The target is an archaeal prefoldin beta subunit, part of a chaperone that captures unfolded proteins. The site spans its helices and an adjoining stretch of strand and loop.

Target sequence: MVTEDIRQRLQMVVAELQSSAQQVASVSGQIKELEATLEHLSTQEEDRAVYRQSGPLLLEVSDRGKLSEDIEKTITTLKEHEQRLVVQEETLRTQYDQMVKQFEGS

Starting binder, a nanobody: QVQLQESGGGLVQAGGSLRLSCTVSGRTSNTLVMGWFRQAAGKGREFVAAMSLLDGSTYHTDSVKGRFTISKDSAKNTMYLQMNSLKPEDTAVYYCAHGKWLLWPYDESRYDNWGQGTQVTVSS

All structures here are modelled, and every binding outcome is a prediction drawn from them rather than a measurement. Numbering is sequential along each chain, not by an antibody scheme. Substitutions are always in the binder, whose binding loops are CDR1, CDR2 and CDR3, and each step is made on the running best and compared with it.

## Step 1

Problem: What follows from L32Y in CDR1, L54H in CDR2, and W104R and Y106L in CDR3?

Solution: A large predicted loss. Originally, binder L54 rests against target T77 and H81, and binder W104 against target R52 and L67, while the other two positions make only glancing contact. The variant cannot be placed reliably. Arginine might repel target R52, but no single substitution can be blamed.

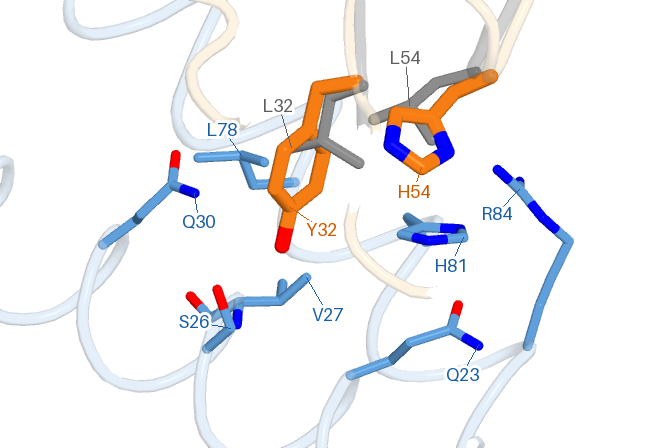
L54H and L32Y are overlaid on the earlier pose near target Q30, L78 and H81, with old side chains gray, new ones orange and target residues blue. Dashes in these pictures mark polar contacts in a single prediction; the description keeps to bonds found in a majority of the models.

## Step 2

Problem: How do G99S and W101R, both in CDR3, fare?

Solution: The design ranks worse and has no dependable pose. Binder G99 has no lasting contact to lose, whereas W101 lies against target Q30. A flexible, charged arginine may replace that broad ring poorly.

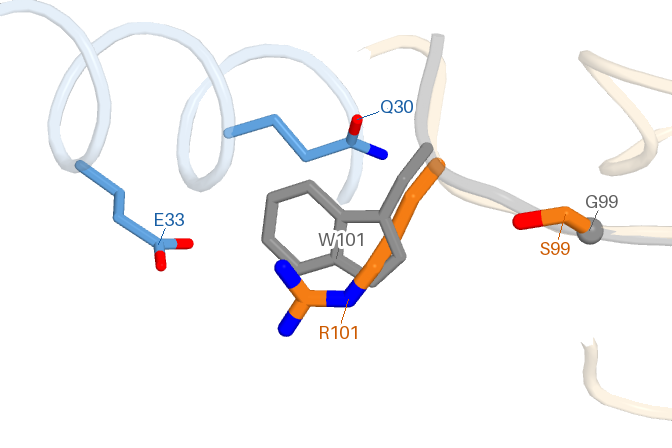
W101R and G99S are shown with target Q30 and E33.

## Step 3

Problem: What do R27Y, L32D, L54E and Y106H do across the three loops?

Solution: Predicted affinity is far lower, and the pose is uncertain. Of the original residues, only binder L54 makes substantial contact. Replacing two leucines with acids may be costly, since burying a charge strips away its water.

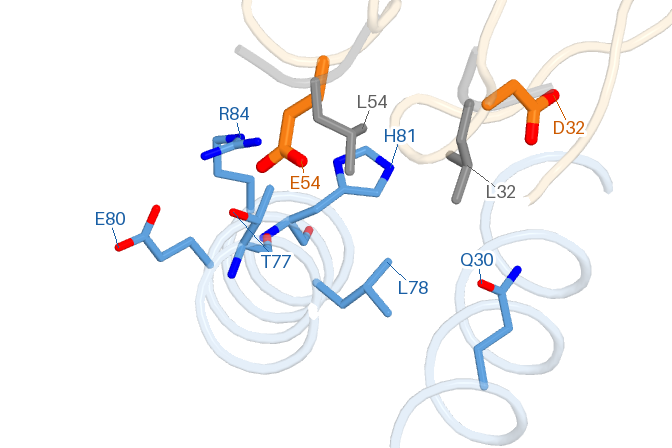
L54E and L32D are overlaid on the earlier pose near target T77, L78 and H81.

## Step 4

Problem: What is the effect of W101Y and S109A in CDR3?

Solution: The modelled interface improves, and both substitutions enter the running best. Tyrosine keeps the packing against target Q30 with a smaller ring. Alanine settles against target S54, where serine only grazes S54 and G55. Either change could be responsible.

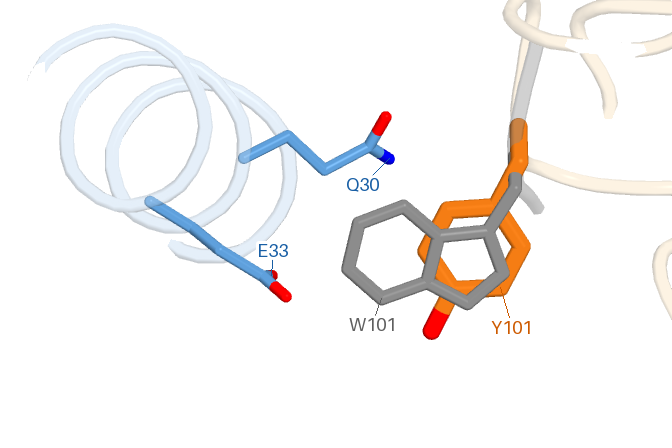
W101Y is shown with target Q30 and E33.

## Step 5

Problem: What happens when S29T in CDR1 accompanies the reversal Y101W?

Solution: Predicted affinity is lower. The backbone hydrogen bond between binder S29 and target Q23 gives way to faint contact with S19 and Q23. Tryptophan still meets target Q30, so the loss may reflect the missing bond, a preference for tyrosine, or both.

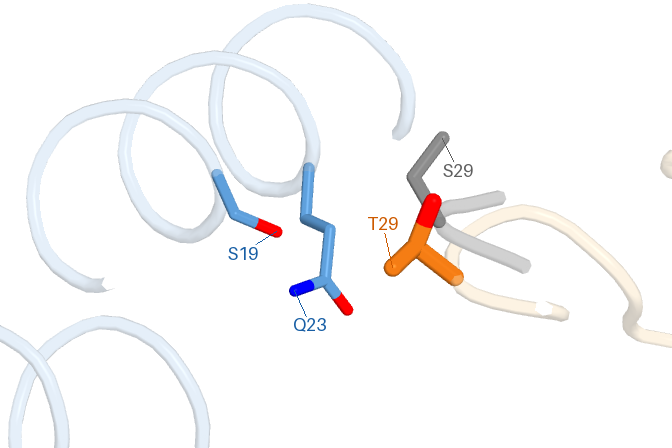
S29T is shown with target S19 and Q23.

## Step 6

Problem: How does the binder respond to S52N in CDR2 with Y101R?

Solution: It ranks far worse, with no reliable placement. Binder S52 has no consistent contact, but Y101 supplies the ring against target Q30. As in step 2, arginine is the suspect, though it is again not tested alone.

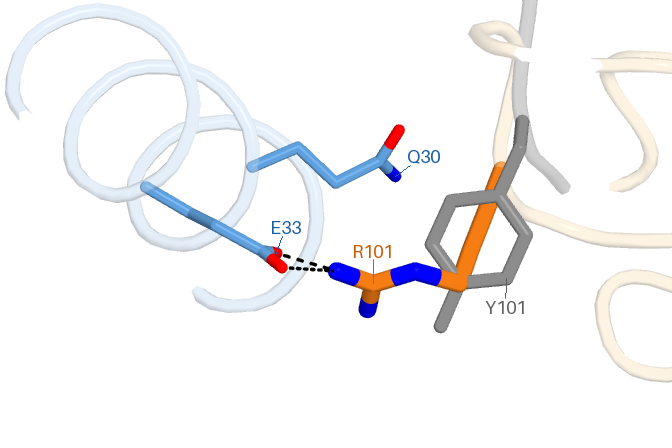
Y101R is shown with target Q30 and E33.

## Step 7

Problem: What comes of pairing L54D with K100H in CDR3?

Solution: The predicted loss is large, and no clear pose emerges. In the running best, binder K100 shares a backbone hydrogen bond with target Q30, and binder L54 covers target T77 and H81. Short, charged aspartate probably cannot reproduce leucine's packing.

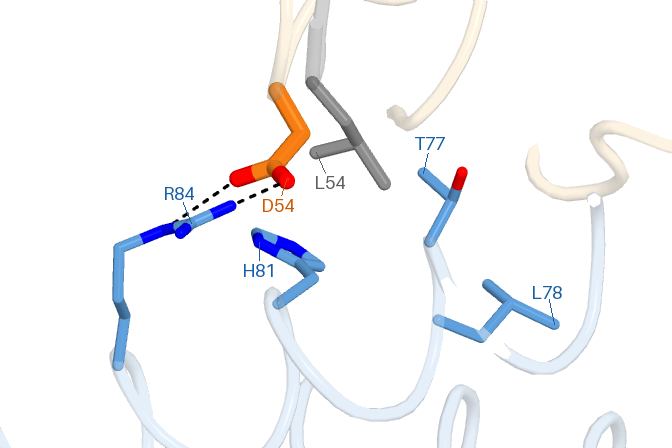
L54D is shown with target T77, L78, H81 and R84.

## Step 8

Problem: What does D107A in CDR3 do alone?

Solution: Predicted affinity falls steeply. Binder D107 forms a salt bridge with target R52 and a hydrogen bond to target S54. Alanine's methyl group can make neither, and the pose becomes uncertain, suggesting that these bonds anchor the loop.

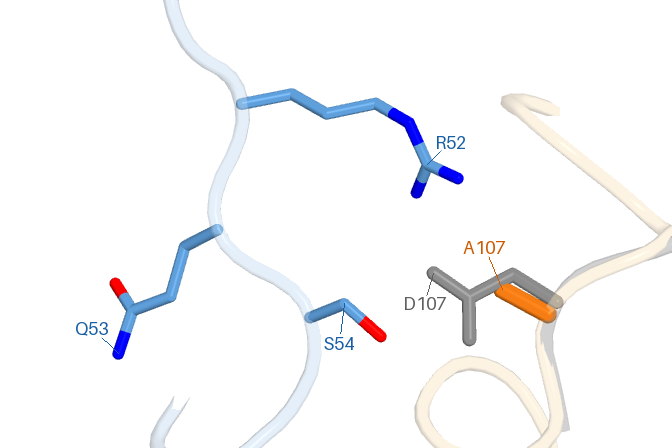
D107A is overlaid on the earlier pose beside target R52, Q53 and S54.

## Step 9

Problem: How does N30Y in CDR1 fare with Y101T, L103I and W104K in CDR3?

Solution: The modelled interface deteriorates, and the binder shifts. Its Y30, replacing a marginal asparagine, meets target Q23 and hydrogen-bonds to H81. Binder T101 keeps contact with target Q30 and adds a hydrogen bond, while position 103 moves from target D70 and I71 to Q30, E33 and L34. Other bonds appear, including a salt bridge from binder R110 to target E33.

However, binder K104 loses tryptophan's packing, binder L102 leaves target T77, and binder D107 loses its salt bridge. The new contacts apparently do not repay these losses.

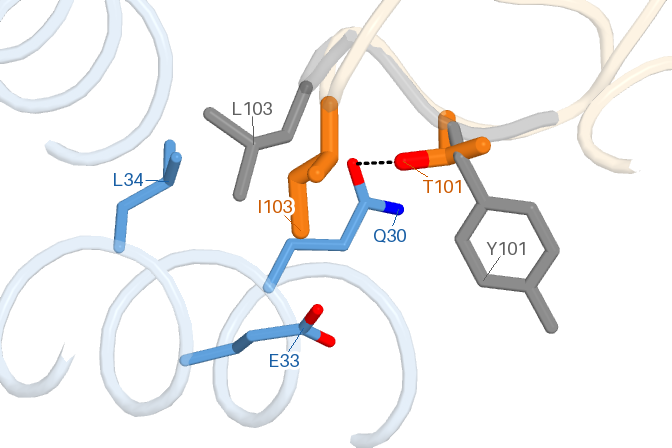
L103I and Y101T are shown near target Q30, E33 and L34, with the old binder overlaid on the new pose.

## Step 10

Problem: What results from S29Y with D107Y?

Solution: The variant ranks much worse and lacks a trustworthy pose. Tyrosine has no negative charge to pair with target R52, which fits step 8. Disturbing the backbone bond between binder S29 and target Q23 may also contribute.

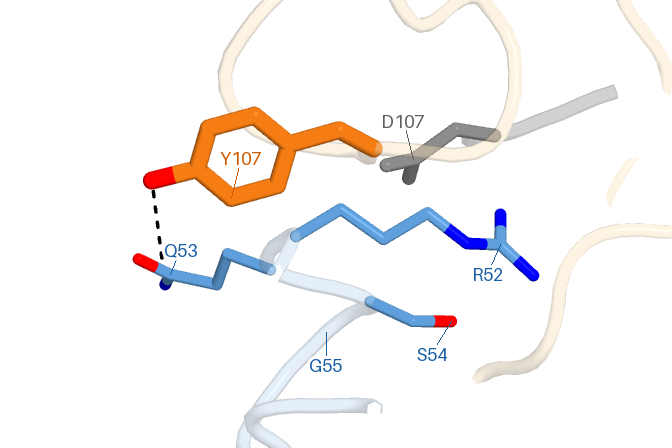
D107Y is shown with target R52, S54 and G55.

## Step 11

Problem: How does A109Y in CDR3 affect the design?

Solution: It brings a predicted gain and joins the running best. Alanine reaches only target S54, whereas tyrosine lies across S54, G55 and P56. Glycine's exposed backbone and proline's ring plausibly offer a good seat for an aromatic side chain.

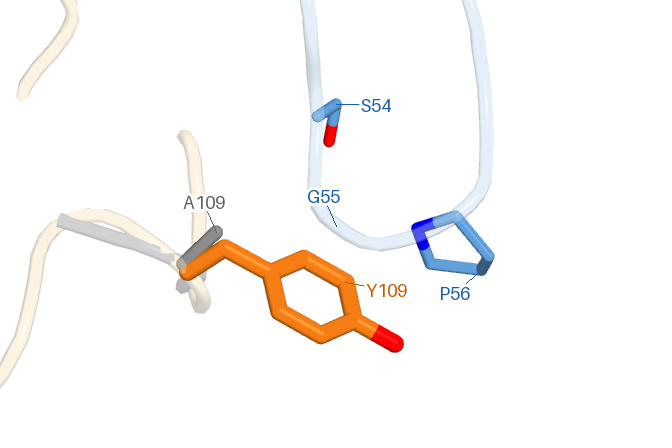
A109Y is shown with target S54, G55 and P56.

## Step 12

Problem: What is the result of L102I in CDR3?

Solution: Predicted affinity drops. Leucine fits against target T74, T77 and L78, but isoleucine misses L78. The two are equal in size, so shape probably matters: isoleucine branches closer to the backbone.

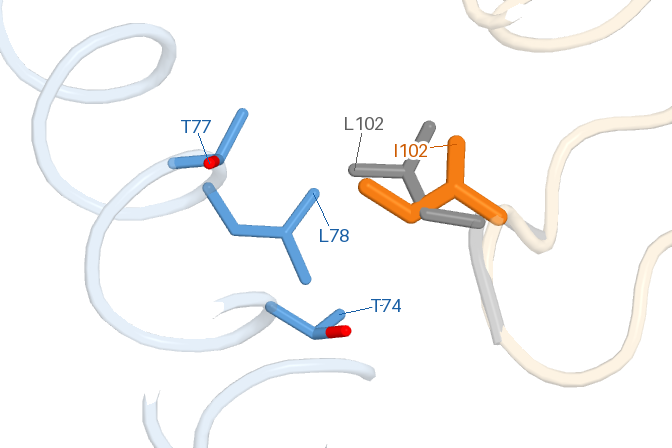
L102I is shown with target T74, T77 and L78.

## Step 13

Problem: Where does Y106E in CDR3 rank?

Solution: About level with the running best, which is retained. Both side chains only brush target R52. Glutamate forms no salt bridge there, so a nearby opposite charge does not guarantee a gain.

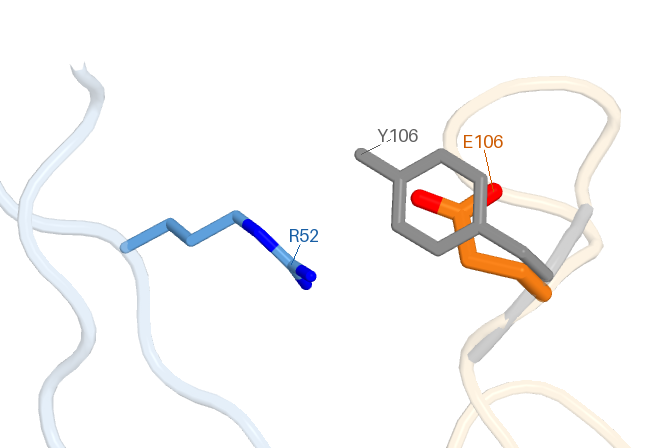
Y106E is shown with target R52.

## Step 14

Problem: What do L32W, L54F, L102R and L103Q do together?

Solution: They cause a large predicted loss and leave the pose unresolved. In the running best, binder L54, L102 and L103 line the target helix from D70 to H81, while binder L32 is peripheral. Bulkier or more polar replacements may spoil that fit, but their effects cannot be separated.

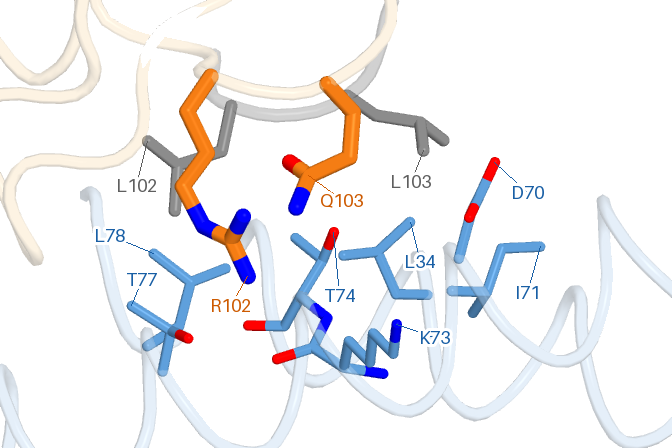
L103Q and L102R are overlaid on the earlier pose near target D70, T74, T77 and L78.

## Step 15

Problem: What happens with S29V in CDR1 plus G99S, K100P and Y106E in CDR3?

Solution: Predicted affinity is higher, and all four pass into the running best. Binder position 29 moves its packing from target Q23 to Q22. Binder P100 preserves the backbone bond with target Q30, while binder S99, like glycine, has no stable contact. Binder E106 still just skims target R52.

Since Y106E alone is neutral, the other substitutions probably matter more. The contacts do not clearly explain the gain, although replacing glycine and adding proline may stiffen CDR3.

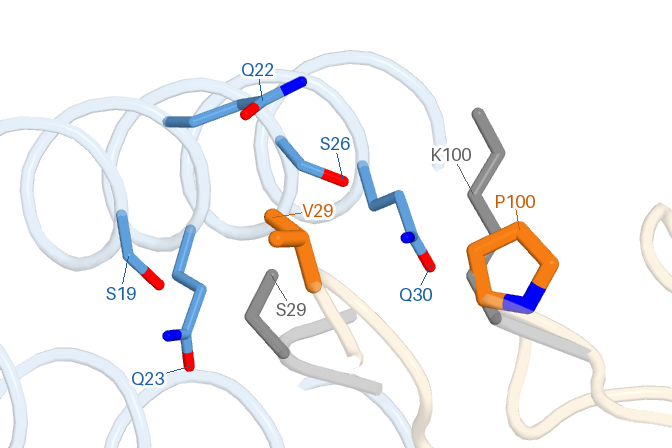
S29V and K100P are shown with target Q22, Q23 and Q30.

## Step 16

Problem: How does L102T fare?

Solution: The modelled interface deteriorates. Smaller, polar threonine scarcely reaches target T74 and gives up leucine's contacts with T77 and L78. As in step 12, leucine's reach appears important.

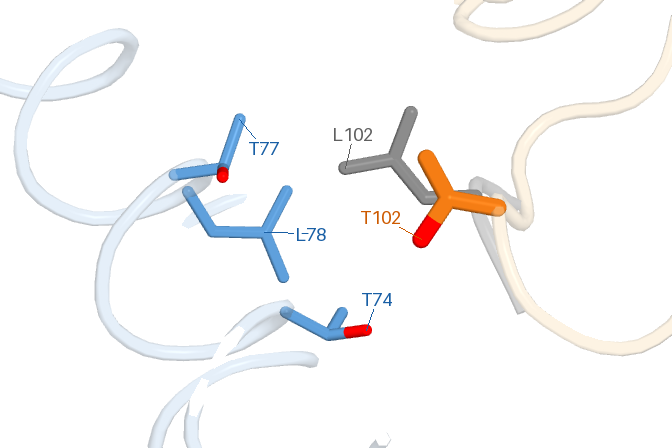
L102T is shown with target T74, T77 and L78.

## What the target wants

The overall best is the design from step 15: QVQLQESGGGLVQAGGSLRLSCTVSGRTVNTLVMGWFRQAAGKGREFVAAMSLLDGSTYHTDSVKGRFTISKDSAKNTMYLQMNSLKPEDTAVYYCAHSPYLLWPEDEYRYDNWGQGTQVTVSS

It carries S29V, G99S, K100P, W101Y, Y106E and S109Y. It ranks far better than the start, and its interface is predicted with moderate confidence.

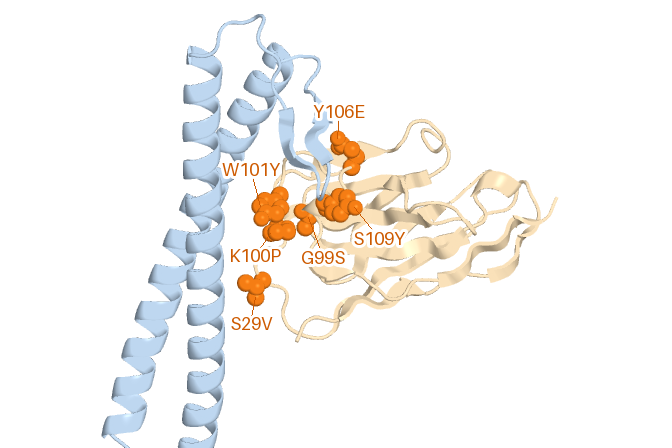
The final complex has the target in pale blue and the binder in pale orange, with side chains changed from the start as orange spheres.

The predictions favor an interface carried mainly by CDR3. Single substitutions give the clearest evidence: aspartate at binder 107 for target R52 and S54, leucine at binder 102 for target T74, T77 and L78, and tyrosine at binder 109 for target S54 through P56. Combined substitutions suggest, less firmly, keeping the binder's hydrophobic L54, L103 and W104, an aromatic ring at 101 against target Q30, and binder V29, S99 and P100 as a group.

The predictions disfavor removing the charge at binder 107 or putting isoleucine or threonine at 102. They also count against charged residues at binder packing positions 54, 101, 102 and 104, though these are tested only alongside other substitutions.